The target was the IIA component of a mannose/fructose/sorbose family PTS system from Bacillota.

Target sequence: MVGLLITGHGNFGSGIYSALEVIAGQCENVRFADFEKDRSVANYQQELNSILDEMIEMGQEVLVLADLLGGTPFKSAVRYGMKRGHIQVVSGANLSMTLEVEMARKSMTDLEQLASYAIEMGRQSITRFPFKQKEAH

Starting binder sequence: MSERAERRMRRELTEIARAAGGRPWPDVLRELMAVLARFLRHLGATGDDLTRVAFEVHFEDTPDDRRSIIELMALNRAIKQLVAAN

All structures and binding effects described here were predicted by computation, and none was measured experimentally.

## Mutant 1: Asp56

Aspartate in place of the binder's Glu56 was predicted to weaken binding greatly. In the parent, here the starting design, this glutamate on the third helix only grazed target Met82, yet the mutant could not be placed reliably on the target. So marginal a contact did not explain the result, although aspartate's poorer fit to helices may have contributed.

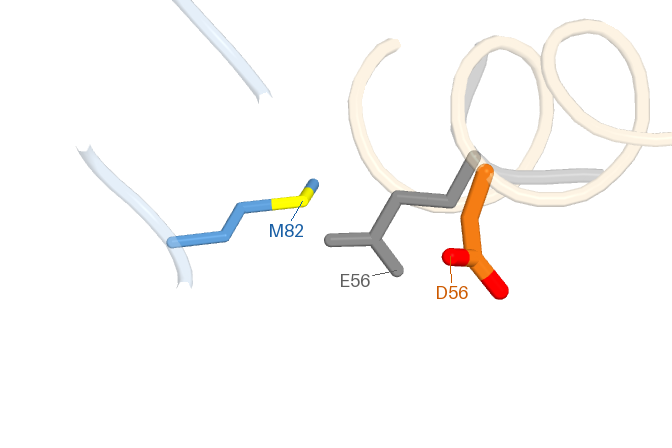
Aspartate in place of binder Glu56 near target Met82, with the old side chain gray, the new one orange and target residues blue. Throughout, dashed lines are the polar contacts of just the one model drawn; a bond that most other predictions lack is treated as absent in the text.

## Mutant 2: Ile56

With isoleucine in place of the binder's Glu56, predicted binding held about steady. The nonpolar side chain rested against target Met82, which glutamate had hardly reached. Although chemically well matched, this contact brought no clear advantage, and the parent was retained.

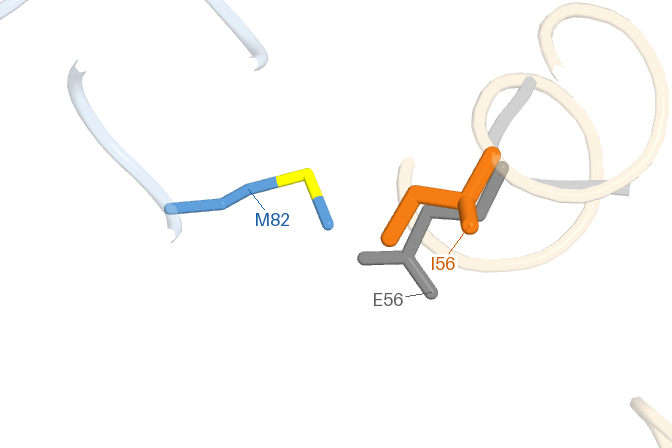
Isoleucine in place of binder Glu56, with target Met82.

## Mutant 3: Ile56 and Thr72

The binder with isoleucine in place of Glu56 and threonine in place of Leu72 showed a predicted gain in affinity. Ile56 again met target Met82, while Thr72, on the binder's fourth helix, kept leucine's contacts with the target loop residues Leu69 and Gly70. Binder Phe59 gained a contact with target Gly70, but lost its contact with Val78 and a backbone hydrogen bond to Arg79.

The smaller threonine may have let Phe59 settle closer to the loop. Since isoleucine alone had been neutral, the gain appeared to require threonine, either by itself or in partnership. This double mutant became the parent.

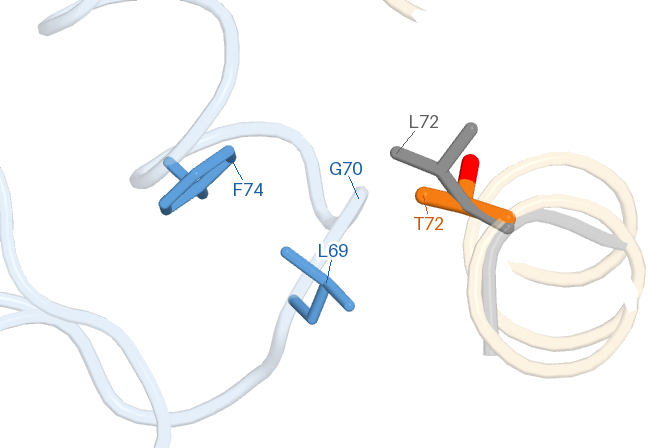
Threonine in place of binder Leu72, with target Leu69, Gly70 and Phe74.

## Mutant 4: Leu59

Leucine in place of the binder's Phe59 was expected to weaken binding. The phenyl ring, on the third helix, had lain against target Gly70, Phe74 and Lys75, whereas leucine reached only Lys75. A broad aromatic face probably covered this patch better than a smaller aliphatic group could. The substitution was dropped.

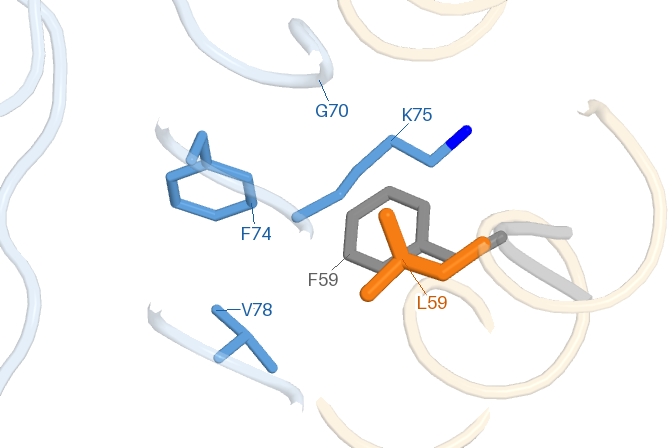
Leucine in place of binder Phe59, with target Gly70, Phe74, Lys75 and Val78.

## Mutant 5: Tyr59 and Val69

For tyrosine in place of the binder's Phe59 together with valine in place of its Ile69, predicted binding worsened sharply. In the parent, Phe59 covered target Gly70, Phe74 and Lys75, and Ile69, on the fourth helix, touched target Leu68 and Gly71. The mutant had no dependable binding arrangement. Either the added hydroxyl or the shortened side chain could have disturbed the fit, and the parent was kept.

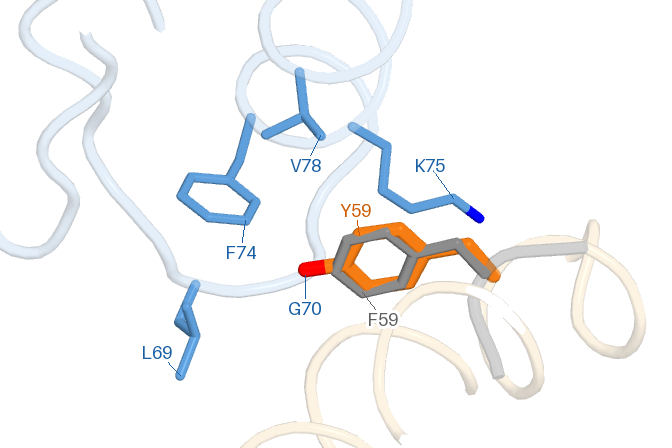
Tyrosine in place of binder Phe59, with target Leu69, Gly70, Phe74, Lys75 and Val78.

## Mutant 6: Leu65

The mutant with leucine in place of the binder's Asp65 showed a large loss in computed affinity. This aspartate on the fourth helix had lain against target His9 and formed hydrogen bonds with it and with both the side chain and backbone of target Thr72. Leucine's side chain could form none of these bonds, which probably explained why no reliable complex emerged. It was not carried forward.

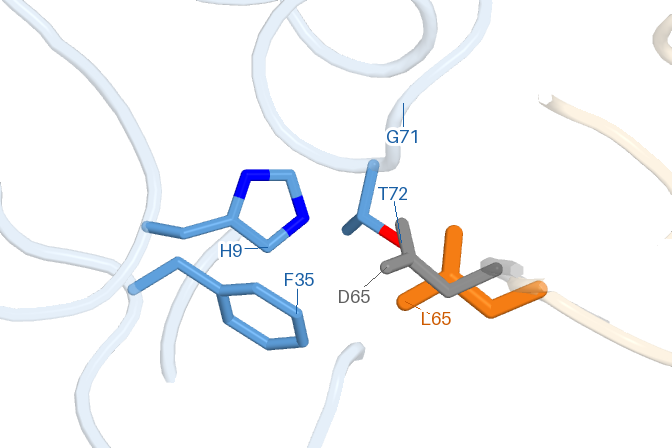
Leucine in place of binder Asp65, overlaid on the parent's pose, with target His9, Phe35, Gly71 and Thr72.

## Mutant 7: Glu56 and Thr65

Glutamate in place of the binder's Ile56, combined with threonine in place of its Asp65, was predicted to weaken binding severely. The mutant's position on the target was uncertain. Glutamate, which had earlier performed like isoleucine beside target Met82, seemed the less likely cause, and threonine could hardly reproduce a carboxylate's bonds to target His9 and Thr72. The substitutions were not separated, however, and neither was kept.

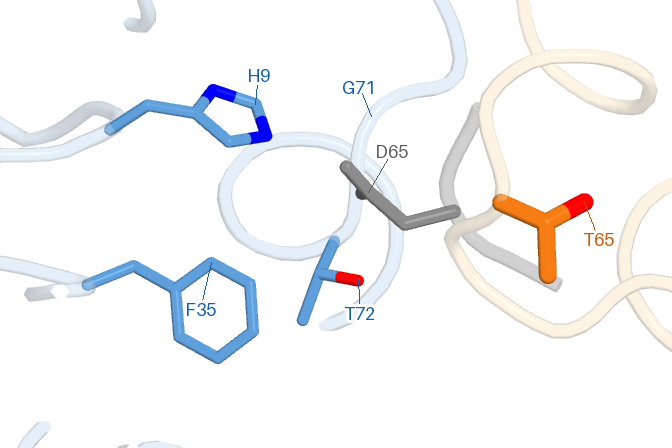
Threonine in place of binder Asp65, overlaid on the parent's pose, with target His9, Phe35, Gly71 and Thr72.

## Mutant 8: Thr65 and Glu68

With threonine in place of Asp65 and glutamate in place of Ser68 in the binder, predicted binding was much worse. Ser68, about a helical turn from Asp65, had formed hydrogen bonds with the backbone of target Gly70 and with target Lys75. Glutamate might in principle have paired with that lysine, but no convincing complex formed. Both polar anchors had changed, so neither could be singled out, and the parent remained.

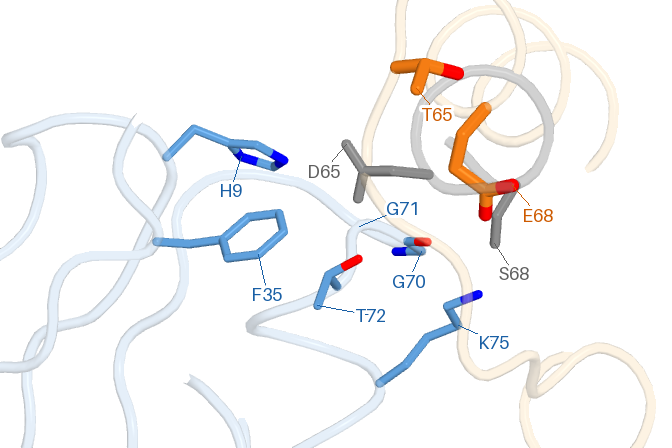
Threonine and glutamate in place of binder Asp65 and Ser68, overlaid on the parent's pose, with target His9, Phe35, Gly70, Gly71, Thr72 and Lys75.

## Mutant 9: Glu65 and Ile68

The binder carrying glutamate in place of Asp65 and isoleucine in place of Ser68 showed a large predicted loss in affinity. Glutamate preserved the charge facing target His9 and Thr72 but lengthened the side chain, while isoleucine replaced the hydroxyl facing target Gly70 and Lys75 with nonpolar bulk. Either could have accounted for the lack of a well-defined complex, and both were discarded.

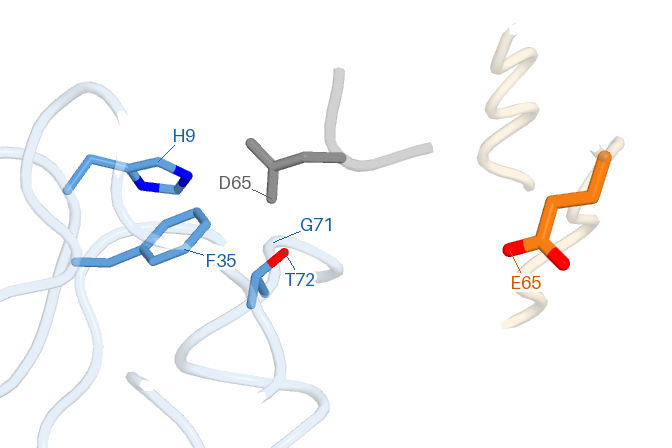
Glutamate in place of binder Asp65, overlaid on the parent's pose, with target His9, Phe35, Gly71 and Thr72.

## Mutant 10: Thr68

Threonine in place of the binder's Ser68 was expected to weaken binding greatly. Although it retained a hydroxyl like the one bonded to target Gly70 and Lys75, the mutant could not be positioned with confidence. The extra methyl group may have crowded the target loop or turned the hydroxyl away from its partners. Serine was retained.

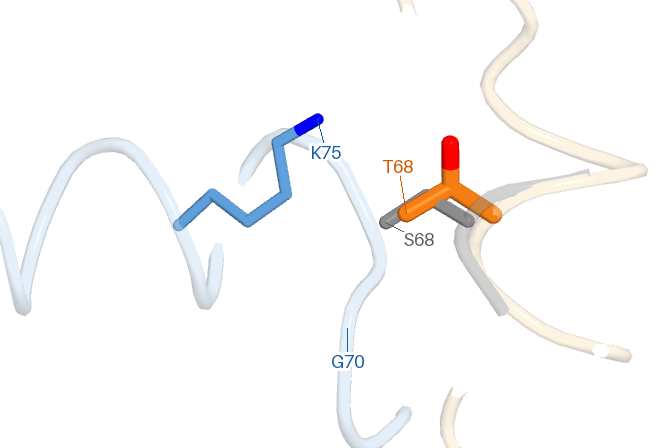
Threonine in place of binder Ser68, with target Gly70 and Lys75.

## Mutant 11: Val55 and Gln59

For valine in place of the binder's Phe55 and glutamine in place of its Phe59, computed binding worsened markedly. These rings, a turn apart on the third helix, had covered target Leu69 and the patch of Gly70, Phe74 and Lys75, respectively. No trustworthy complex was obtained, plausibly because so much nonpolar surface had been removed. The individual contributions were unresolved, and the parent was kept.

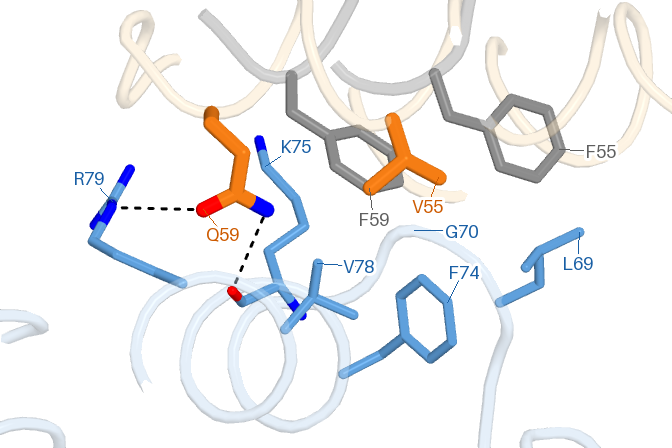
Valine and glutamine in place of binder Phe55 and Phe59, with target Leu69, Gly70, Phe74, Lys75, Val78 and Arg79.

## Mutant 12: Tyr59

The mutant with only tyrosine in place of the binder's Phe59 showed a large loss in predicted affinity. Tyrosine still touched target Phe74 and Lys75 but, like leucine, lost Gly70. Its hydroxyl may have been hard to accommodate, displacing the ring from the loop. Tyrosine could therefore have accounted for much of the loss in mutant 5, and it was again discarded.

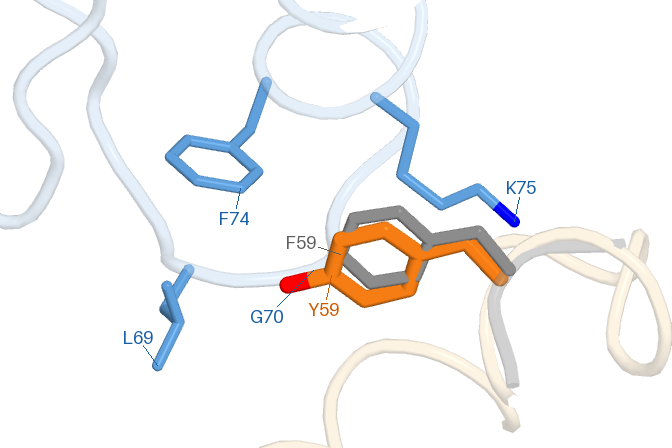
Tyrosine in place of binder Phe59, with target Leu69, Gly70, Phe74 and Lys75.

## Mutant 13: Leu76

Leucine in place of the binder's Asn76 was predicted to leave binding essentially unchanged. Both side chains reached target Leu69 from the fourth helix. The position appeared to tolerate polar and nonpolar groups of similar size, and the parent kept its asparagine.

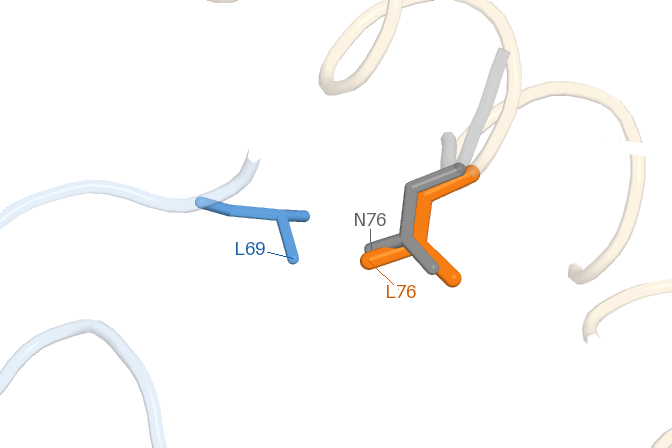
Leucine in place of binder Asn76, with target Leu69.

## Mutant 14: Val68

With valine in place of the binder's Ser68, predicted binding deteriorated sharply. Valine lacked the hydroxyl that had bonded to target Gly70 and Lys75, and the mutant's placement was unreliable. Together with the threonine result, this suggested that the site had little room for a branched side chain, polar or not. The parent was unchanged.

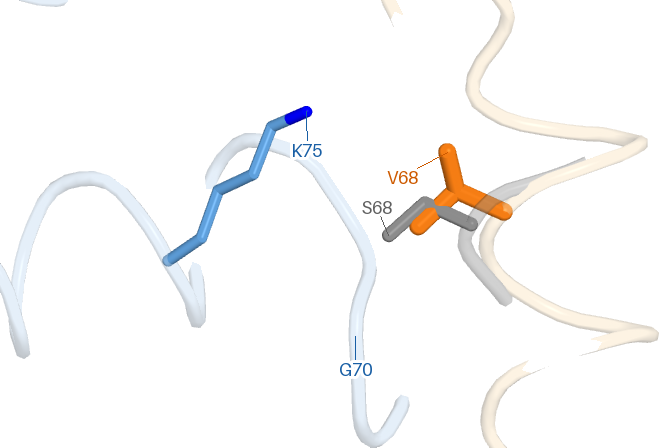
Valine in place of binder Ser68, with target Gly70 and Lys75.

## Mutant 15: Glu73

The binder with glutamate in place of Met73 showed a gain in computed affinity. Methionine, on the fourth helix, had only brushed target Leu69, whereas glutamate lay against it. Its methylene groups may have supplied the contact while the carboxylate stayed in water, though this small change did not fully explain the gain. The mutant became the parent.

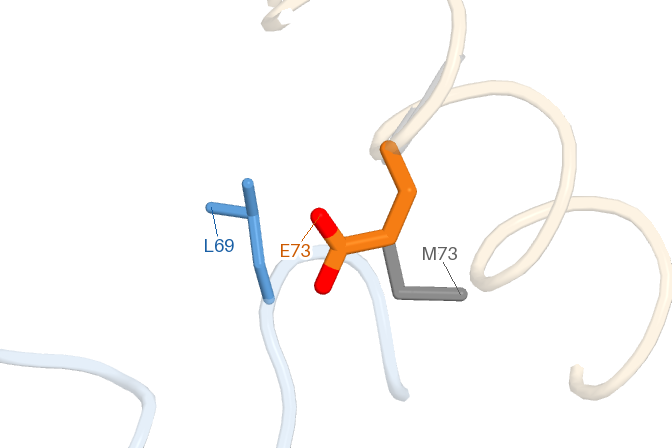
Glutamate in place of binder Met73, with target Leu69.

## Mutant 16: Met69

Methionine in place of the binder's Ile69 was predicted to weaken binding. It kept the contacts with target Leu68 and Gly71 and also reached target His9. The added contact evidently did not help, perhaps because the longer, more flexible chain fitted less snugly or crowded the partner of binder Asp65. Isoleucine was retained.

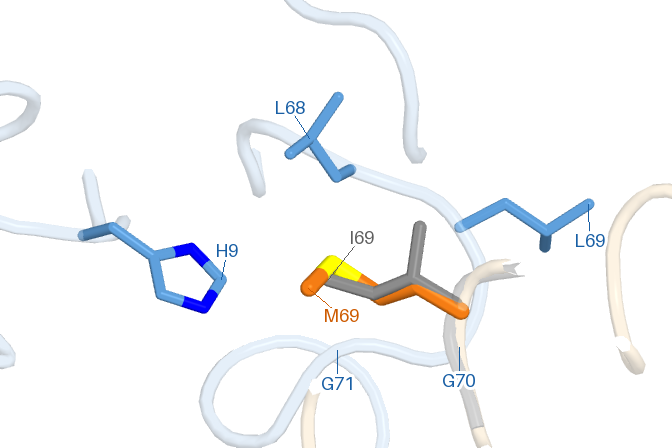
Methionine in place of binder Ile69, with target His9, Leu68, Leu69, Gly70 and Gly71.

## Final design and interface preferences

The best design was mutant 15, which carried Ile56, Thr72 and Glu73. It had a confidently modelled interface and was predicted to bind far better than the starting design.

Final binder sequence: MSERAERRMRRELTEIARAAGGRPWPDVLRELMAVLARFLRHLGATGDDLTRVAFIVHFEDTPDDRRSIIETEALNRAIKQLVAAN

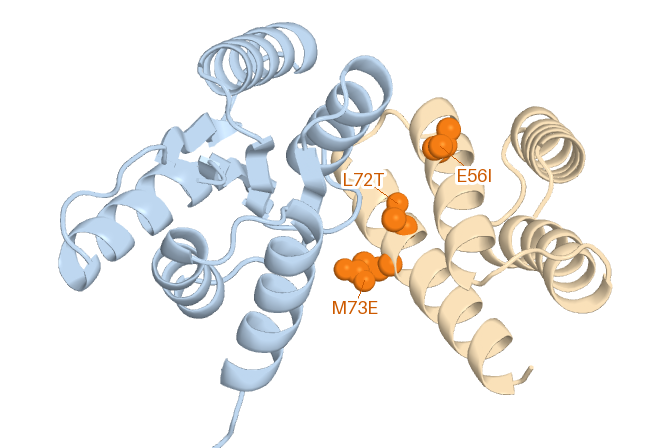
The final complex, with the target pale blue, the binder pale orange and side chains that differ from the start as orange spheres.

The predictions favored a close fit around the target loop from Leu68 to Gly71 and the helix following it. The binder's polar anchors were a short carboxylate at position 65, bonded to target His9 and Thr72, and a small, unbranched hydroxyl side chain at 68, bonded to target Gly70 and Lys75. Binder Thr62 added a backbone hydrogen bond to that lysine.

Phenylalanine was preferred at binder position 59, against target Gly70, Phe74 and Lys75, and isoleucine at 69, against target Leu68 and Gly71. Binder Phe55, Thr72, Glu73 and Asn76 surrounded target Leu69, where greater hydrophobicity was not necessarily better: the models favored glutamate at 73 and, alongside Ile56, threonine at 72.

The predictions argued against replacing Asp65 or Ser68, and against leucine or tyrosine at 59, methionine at 69 and aspartate at 56. Even conservative substitutions at this interface could carry a large predicted cost.